The surface this nanobody covers on a cupin from Roseburia is part strand, part loop. The strands offer a few greasy side chains and an arginine, while the neighbouring loop runs through several glutamates and ends in a tyrosine and a proline.

The target sequence: MSTLKNLPTEKAQPLDHLIDIREHQVVSMSLSNSDHVRMTMLAFADGEDVREEEYPGDTMYVLLDGEAYIYTKDQNYLLQKGETLMIPEGISHGVKGNGAFKLMQITVTG

The starting nanobody: QVQLVESGGGLVQPGRSLRLSCAASGYAFILYSAAWYRQAPGKQRELVASIHTFDKTKYADSVKGRFTISRDNGKNTVYLQMNSLKPEDTAVYYCNVGKDHYWGQGTQVTVSS

A model of the two together, with the target as the first chain:
């Protein structure tokens, strides 16, 4: 069984086409099967968010579609399509959109 | 909004088992930690078990080896398998998602002869 899943193996596709936004919900798709790396693709309807959480490793975000903010206690970072931001282990942060958006979250533990 | 619905509590004899379930709705469940807490009458609420976003678990010493927390991200559900129940496990058990963000209303577990 592969350590990556739900990714194309026979025809290249745009990454953000692998998941669709659905009204009034957050859709998630796990891309990994690993004890050390969690890769999750998410699609957020307008108004959906992730409230503050801490992760057990450095966490990288890639904005795939739309606009979103990553916020900590002290900072608010706007991400536009194609942009990335890393939040170090132990720093509590949340994610909220300006409208619907698609996001990849990658957490790597040591 | 976000709702947590607990089930599986009840009255059981010592030595028996119960499985608690907590179903979550309408949000990015996979991105949150989840936990079970309990509160006995006159006691402070205490952590029983937690499961992090990487499925790493923690257990209170009093339940290690007897209780198992697990989650099914496809069903947005967290479980607590409680084996070898003892009278001191009697409490209201609360589902928690996202540390202190979301709480269920609690389900009573009573262990007595």
């Amino acid at each position: 069984m592969s350590t990556l899943k739900n990714l194309p193996t026979e025809k290249a596709q745009p990454l953000d086409h692998l998941i669709d936004i659905r009204e009034h919900q957050v859709v998630s798709m796990s891309l990994s099967n690993s004890d050390h790396v969690r890769m999750t693709m998410l699609a957020f309807a307008d108004g959906e968010d992730v409230r503050e959480e801490e992760y057990p490793g450095d966490t990288m975000y890639v904005l795939l579609d739309g606009e979103a903010y990553i916020y900590t206690k002290d900072q608010n970072y706007l991400l536009q399509k194609g942009e990335t931001l890393m939040i170090p282990e132990g720093i509590s942060h949340g994610v909220k959109g300006n409208g619907a958006f698609k996001l990849m979250q990658i957490t790597v533990t040591g | 909004q976000v709702q947590l619905v607990e089930s599986g509590g009840g009255l059981v004899q010592p030595g028996r088992s119960l499985r608690l379930s907590c179903a979550a709705s309408g949000y990015a469940f996979i991105l949150y930690s989840a936990a079970w807490y309990r509160q006995a009458p006159g006691k402070q609420r205490e952590l029983v078990a937690s499961i992090h976003t990487f499925d790493k678990t923690k257990y209170a010493d009093s339940v290690k080896g007897r209780f198992t927390i697990s989650r099914d991200n496809g069903k947005n559900t967290v479980y607590l398998q409680m084996n070898s129940l003892k009278p001191e496990d009697t409490a209201v058990y609360y589902c928690n998602v996202g540390k202190d963000h979301y709480w269920g209303q609690g389900t009573q577990v009573t262990v007595s002869s």

Residues are numbered sequentially along each chain, not by an antibody scheme, and mutations are always in the binder. All structures and outcomes here are computed rather than measured, so real binding may differ.

At the start, the binder's CDR1 lies against target L42, V50 and the acidic loop. CDR2 reaches the area around target R38 and P56, and CDR3 meets target R51 through E54. Each variant is made from, and compared with, the best design so far: the working design.

## Variant 1: H101->N

With H101->N, predicted binding weakens. The binder's histidine, in CDR3, rests against target R51 and E52 and hydrogen-bonds to the E52 backbone. Asparagine is smaller and can make similar bonds, but this variant has no reliable placement on the target, so contacts cannot explain the result.

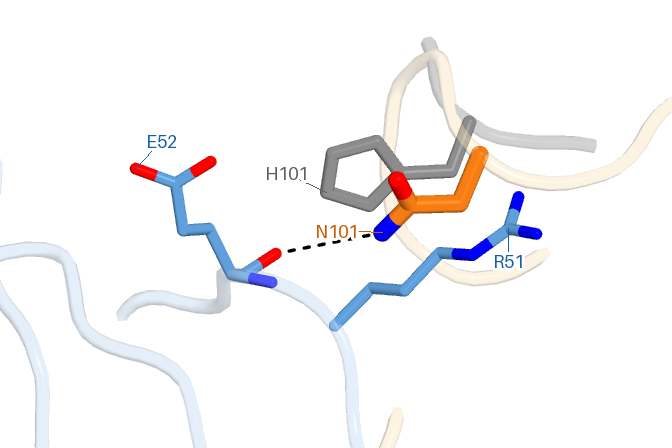
H101->N beside target R51 and E52, with the old side chain in gray, the new one in orange and target residues in blue. Throughout, dashed lines are the polar contacts of just the one model drawn; some don't hold up in repeat predictions, and the text doesn't count them.

## Variant 2: K99->R

K99->R presumably leaves the binder on par with the working design. The CDR3 lysine forms a salt bridge with target E54, and arginine's broader charged tip reaches both E53 and E54. Either positive residue seems to suit this acidic stretch, and the extra reach brings no clear gain. The binder keeps K99.

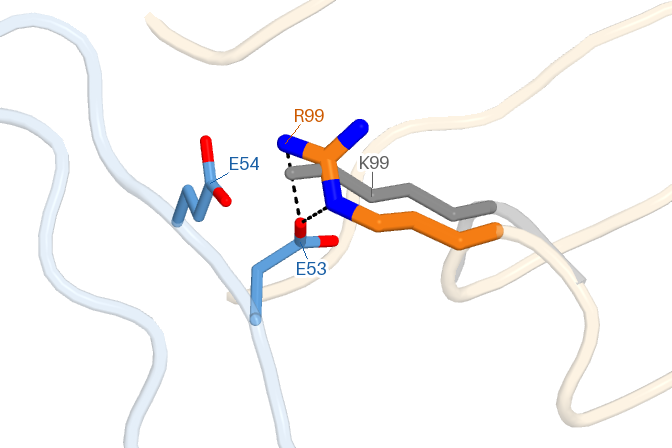
K99->R with target E53 and E54.

## Variant 3: L31->A/S33->M

In predicted binding, L31->A/S33->M is a large step backward. In CDR1, L31 sits against target L42 and V50, while S33 hydrogen-bonds to target E53. Alanine gives up most of the greasy side chain and methionine has no hydroxyl, so either could be responsible. The variant's position on the target is too uncertain to tell.

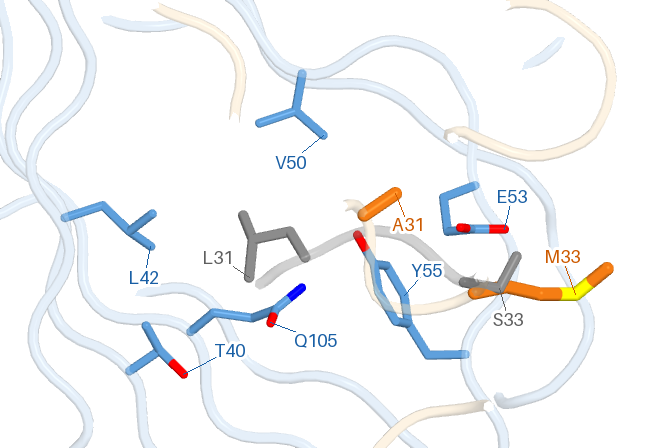
L31->A/S33->M laid onto the earlier design's pose, with target T40, L42, V50, E53, Y55 and Q105.

## Variant 4: H101->R

The H101->R variant should bind far less tightly than the working design. It puts a long, positive side chain where histidine touches target R51 and E52. Repulsion from R51 is plausible, but with no dependable pose that remains a guess.

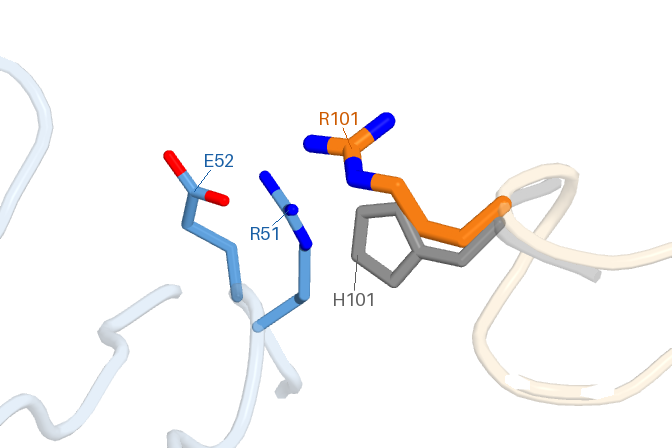
H101->R beside target R51 and E52.

## Variant 5: H52->D/K99->R

The H52->D/K99->R variant is predicted to bind more strongly, and it becomes the working design. In CDR2, H52 touches target Y55 and P56 and hydrogen-bonds to the backbone of target E54, whereas aspartate only grazes P56. The binder's R99 forms a salt bridge with target E53 and now makes a hydrogen bond to the E54 backbone.

Since K99->R alone changes little, D52 appears to make the difference, at least alongside R99. Perhaps removing the histidine lets the arginine settle against the loop.

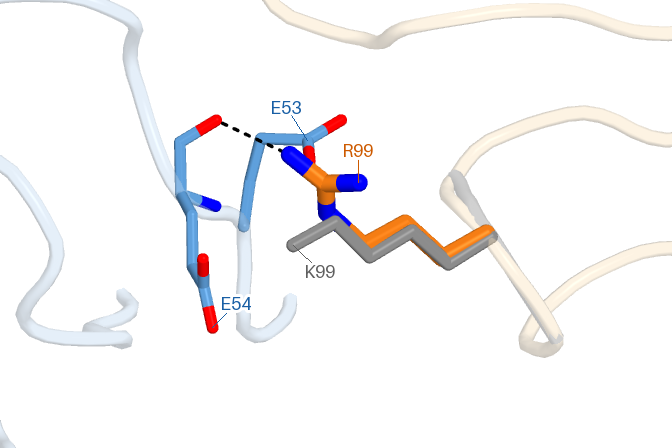
The K99->R mutation of this variant, with target E53 and E54.

## Variant 6: H101->Y

With H101->Y, modelled binding weakens. Tyrosine keeps the histidine's contacts with target R51 and E52, including the hydrogen bond to the E52 backbone. The larger ring finds no new partner, and the contacts do not explain the decline.

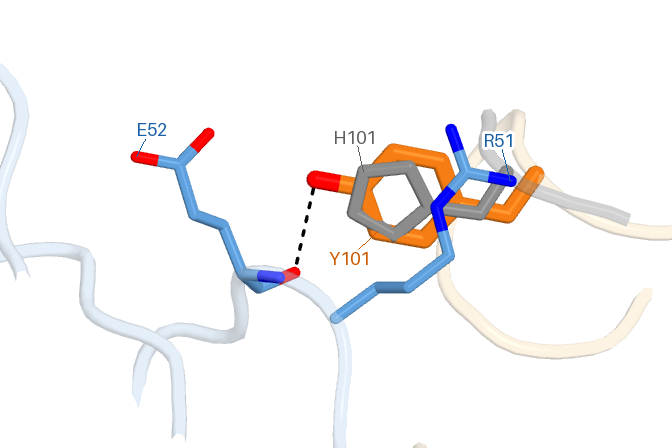
H101->Y beside target R51 and E52.

## Variant 7: D52->K/F54->I

D52->K/F54->I presumably makes a poorer binder than the working design. The F54 ring in CDR2 covers a broad patch: target D35 through R38, P56, T107 and T109. Isoleucine touches target E54, Y55 and P56 instead, and the lysine finds no lasting partner.

The whole binder shifts, gaining contacts with target R38, D49 and E53 but losing others with V26, T40 and Q105. The ring may help hold the pose, though the two mutations cannot be separated here.

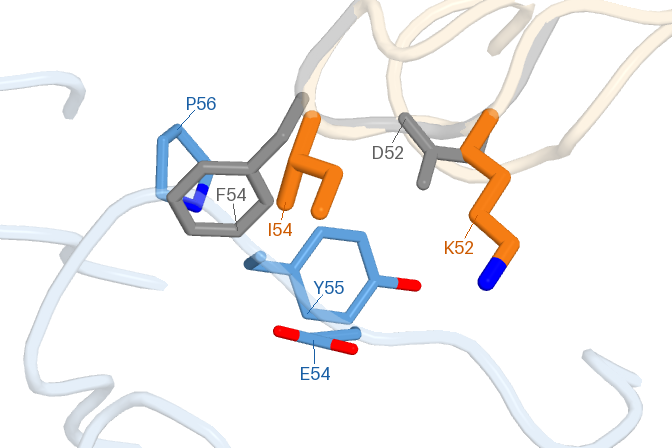
D52->K/F54->I with target E54, Y55 and P56, the old binder laid onto the new pose.

## Variant 8: I30->T/D55->F

For predicted binding, I30->T/D55->F is a step backward. In CDR1, threonine trades the isoleucine's contact with target T40 for hydrogen bonds to target R38. In CDR2, the binder's D55 has a salt bridge with that same arginine, while phenylalanine makes no consistent contact. The new bonds apparently fail to cover the combined losses.

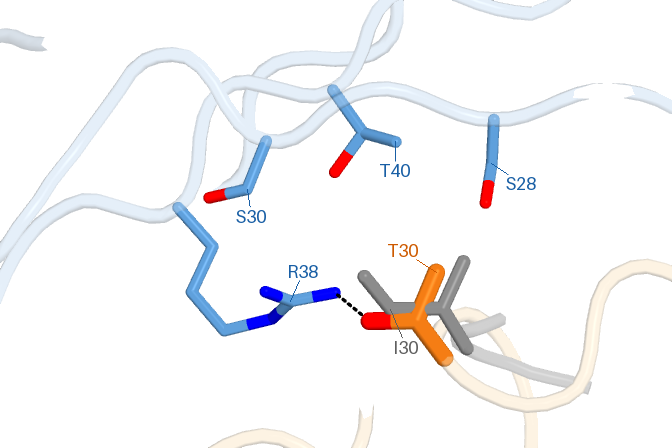
The I30->T mutation, with target S28, S30, R38 and T40.

## Variant 9: F54->L

The F54->L variant should bind less tightly than the working design. Leucine still reaches target R38, P56 and T109 but loses D35, H36, V37 and T107, and the binder's L31 slips off target Q105. As a single mutation, this suggests that being hydrophobic is not enough here: the patch seems to favor a broad, flat ring.

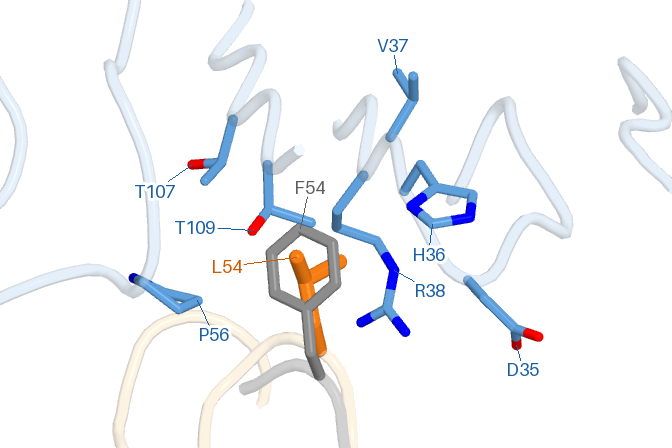
F54->L with target D35, H36, V37, R38, P56, T107 and T109.

## Variant 10: H101->N

With D52 and R99 in place, the H101->N variant is predicted to bind more strongly, and it becomes the working design. Asparagine keeps the contact with target R51 and the hydrogen bond to the E52 backbone, though it no longer lies against E52. In CDR1, the binder's G26 gains a backbone-to-backbone hydrogen bond with target V26 as A28 eases away from it.

The same mutation fares worse in the starting design, so its value seems to depend on its surroundings. With R99 holding the loop, a smaller residue may let the binder seat itself a little differently.

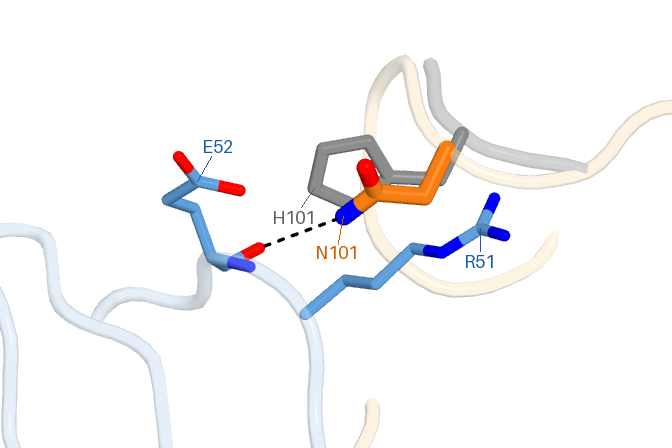
H101->N beside target R51 and E52.

## Variant 11: T53->I

With T53->I, predicted binding weakens sharply. The CDR2 threonine touches target Y55 and bonds through its backbone to target R38. Isoleucine keeps both and adds contact with R38, P56 and T107. However, the binder's D55 loses its salt bridge with R38, and its Y32 no longer leans on target R51. The added bulk probably disturbs neighbouring interactions worth more than the new contacts.

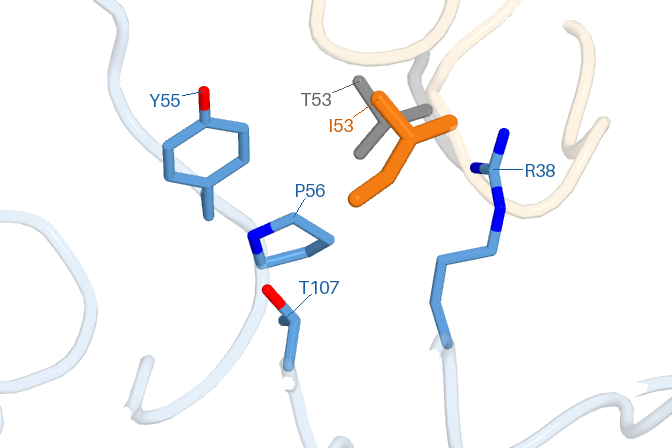
T53->I with target R38, Y55, P56 and T107.

## Variant 12: R99->N

R99->N presumably makes the binder far inferior to the working design. Asparagine still hydrogen-bonds to target E53, but the salt bridge and the bond to the E54 backbone disappear, as does the link between binder G26 and target V26. Lysine and arginine both offer length and positive charge, and this acidic loop appears to need those qualities.

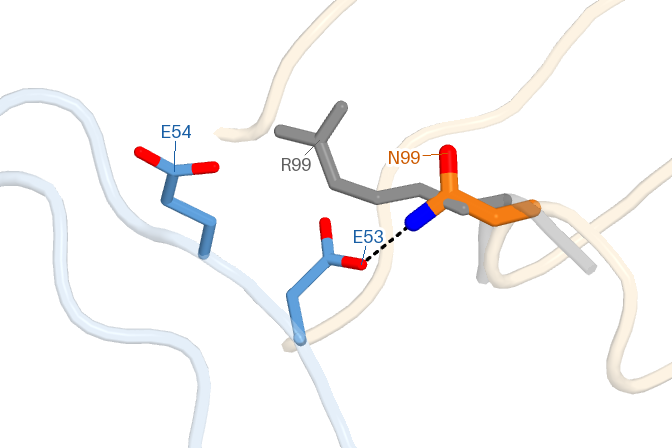
R99->N with target E53 and E54.

## Variant 13: A28->K/F54->L

In modelled binding, A28->K/F54->L is a large step backward. The CDR1 alanine only brushes target V26, L42, D49 and V50, a mostly greasy spot that may not welcome a lysine, and leucine again replaces the broad F54 ring. F54->L alone costs less in an earlier design, which hints that the lysine adds harm, but there is no trustworthy pose to check.

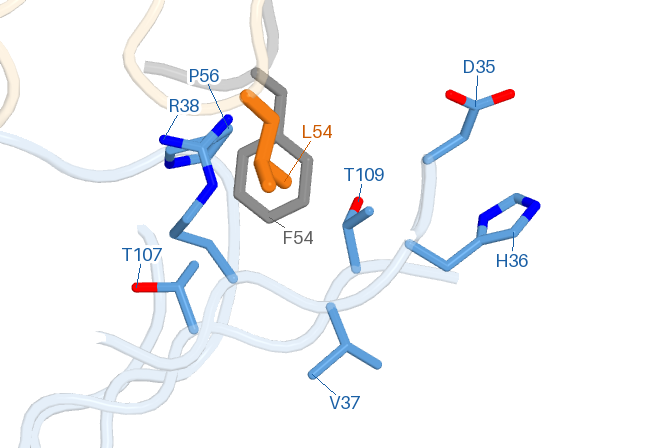
The F54->L mutation, with target D35, H36, V37, R38, P56, T107 and T109.

## Variant 14: L31->M

The L31->M variant should bind less tightly than the working design. Leucine nestles among target T40, L42, V50 and Q105, with its backbone bonded to target Y55. Methionine keeps all of this except T40. The binder's G26 also loses its bond to target V26, despite new contacts from binder A28 to V26 and binder R99 to target E54. Branched leucine probably fits this hollow better than a flexible, unbranched chain.

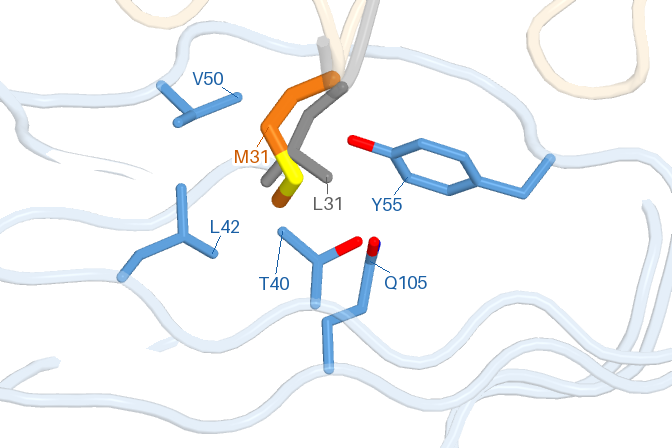
L31->M with target T40, L42, V50, Y55 and Q105.

## Variant 15: S33->E/D55->G

The S33->E/D55->G variant is predicted to bind far less strongly. Glutamate keeps the backbone bond to target E53 but loses the serine's side-chain bond, and brings negative charge to an acidic loop. Glycine removes the salt bridge with target R38. The binder's Y32 gains contact with E53, while its G26 lets go of target V26. Either mutation could account for the drop.

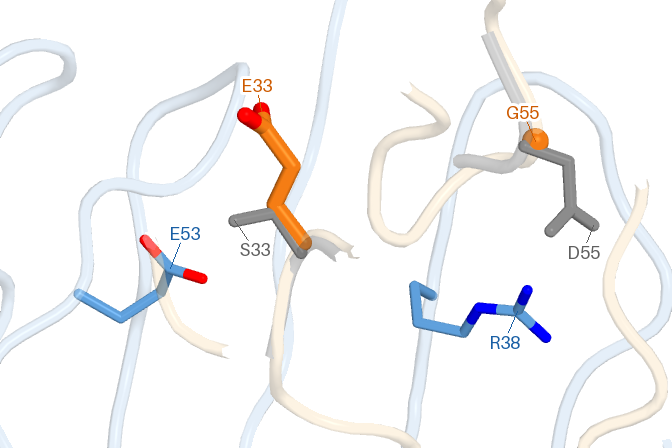
S33->E/D55->G with target R38 and E53.

## Variant 16: Y27->R/Y32->A

With Y27->R/Y32->A, expected binding falls steeply. In CDR1, Y27 only skims target V26, and arginine puts a positive charge near target R51. Y32 lies against target V50 and R51 and hydrogen-bonds to the R51 backbone, whereas alanine merely grazes target E53.

The binder also loses its hydrogen bonds to the target's V26 and E54 backbones, and its N101 leaves R51, with only some new contact at target E54 and Y55 in return. Repulsion and the missing ring are both plausible causes.

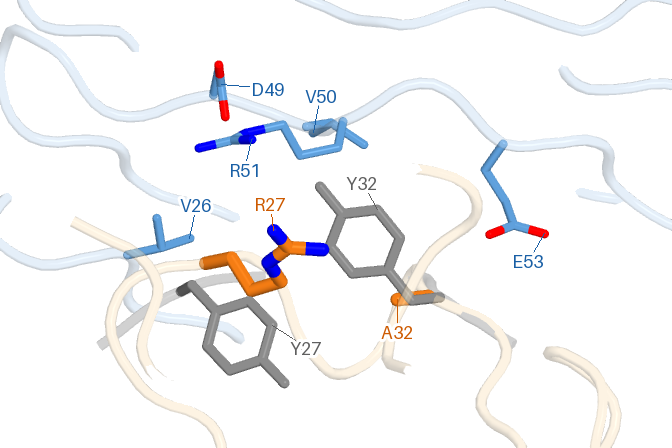
Y27->R/Y32->A with target V26, D49, V50, R51 and E53.

## Variant 17: S33->Y/T53->V

S33->Y/T53->V presumably makes a much poorer binder than the working design. Tyrosine puts a large ring where serine bonds to target E53, and valine removes the hydroxyl from the threonine beside target Y55. Crowding or lost polarity could matter, but the model cannot place this variant with any certainty.

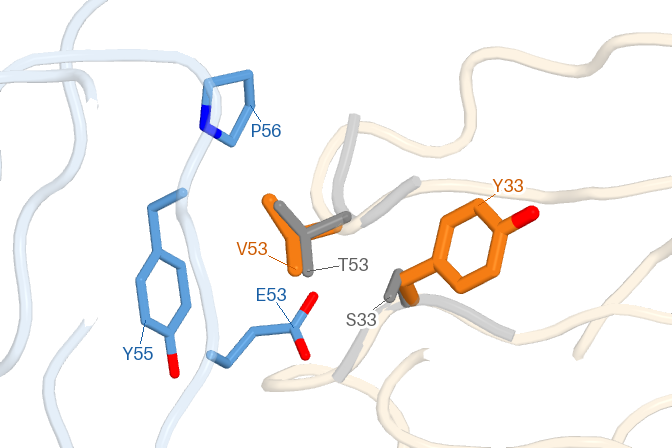
S33->Y/T53->V with target E53, Y55 and P56.

## Variant 18: L31->Y

For predicted binding, L31->Y is a large step backward. Tyrosine is bulkier and more polar than the leucine that fits among target T40, L42, V50 and Q105. No reliable pose emerges, so a poor fit is only an inference, though it agrees with the other replacements here.

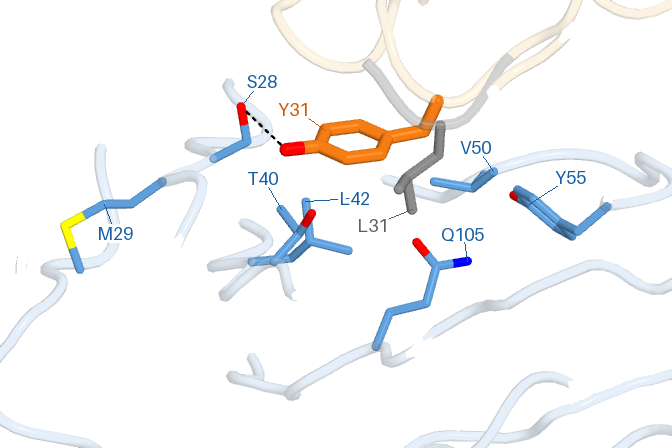
L31->Y with target S28, M29, T40, L42, V50, Y55 and Q105.

## What this target wants

The best design overall is variant 10, carrying H52->D/K99->R/H101->N. It is predicted to bind far better than the start, with a confidently modelled interface.

Its sequence: QVQLVESGGGLVQPGRSLRLSCAASGYAFILYSAAWYRQAPGKQRELVASIDTFDKTKYADSVKGRFTISRDNGKNTVYLQMNSLKPEDTAVYYCNVGRDNYWGQGTQVTVSS

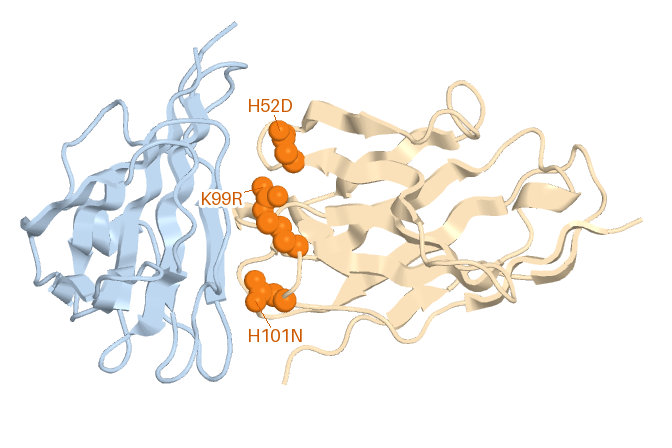
The final complex, with the target in pale blue, the binder in pale orange and the side chains that differ from the start as orange spheres.

The predictions favor two hydrophobic anchors on the binder: leucine at 31, in the hollow by target L42 and V50, and phenylalanine at 54, across the patch from target R38 to P56 and T109. Even conservative replacements fare worse at both.

Along the target's acidic loop, they favor a long, positive residue at binder position 99, with arginine working best alongside aspartate at 52. Once that pair is present, compact asparagine is preferred at 101. Threonine suits 53, where isoleucine adds contact but appears to disrupt its neighbours. The binder's Y32 against target V50 and R51, S33 bonded to target E53, and D55 paired with target R38 also look worth keeping, although each is changed only together with another mutation.

The predictions argue against positive charge near target R51, extra bulk at binder positions 31, 53 and 101, and giving up the salt bridges to target E53 and R38. They favor a close fit over simply adding contact, and a mutation that fares poorly in one design can still help once other positions have changed.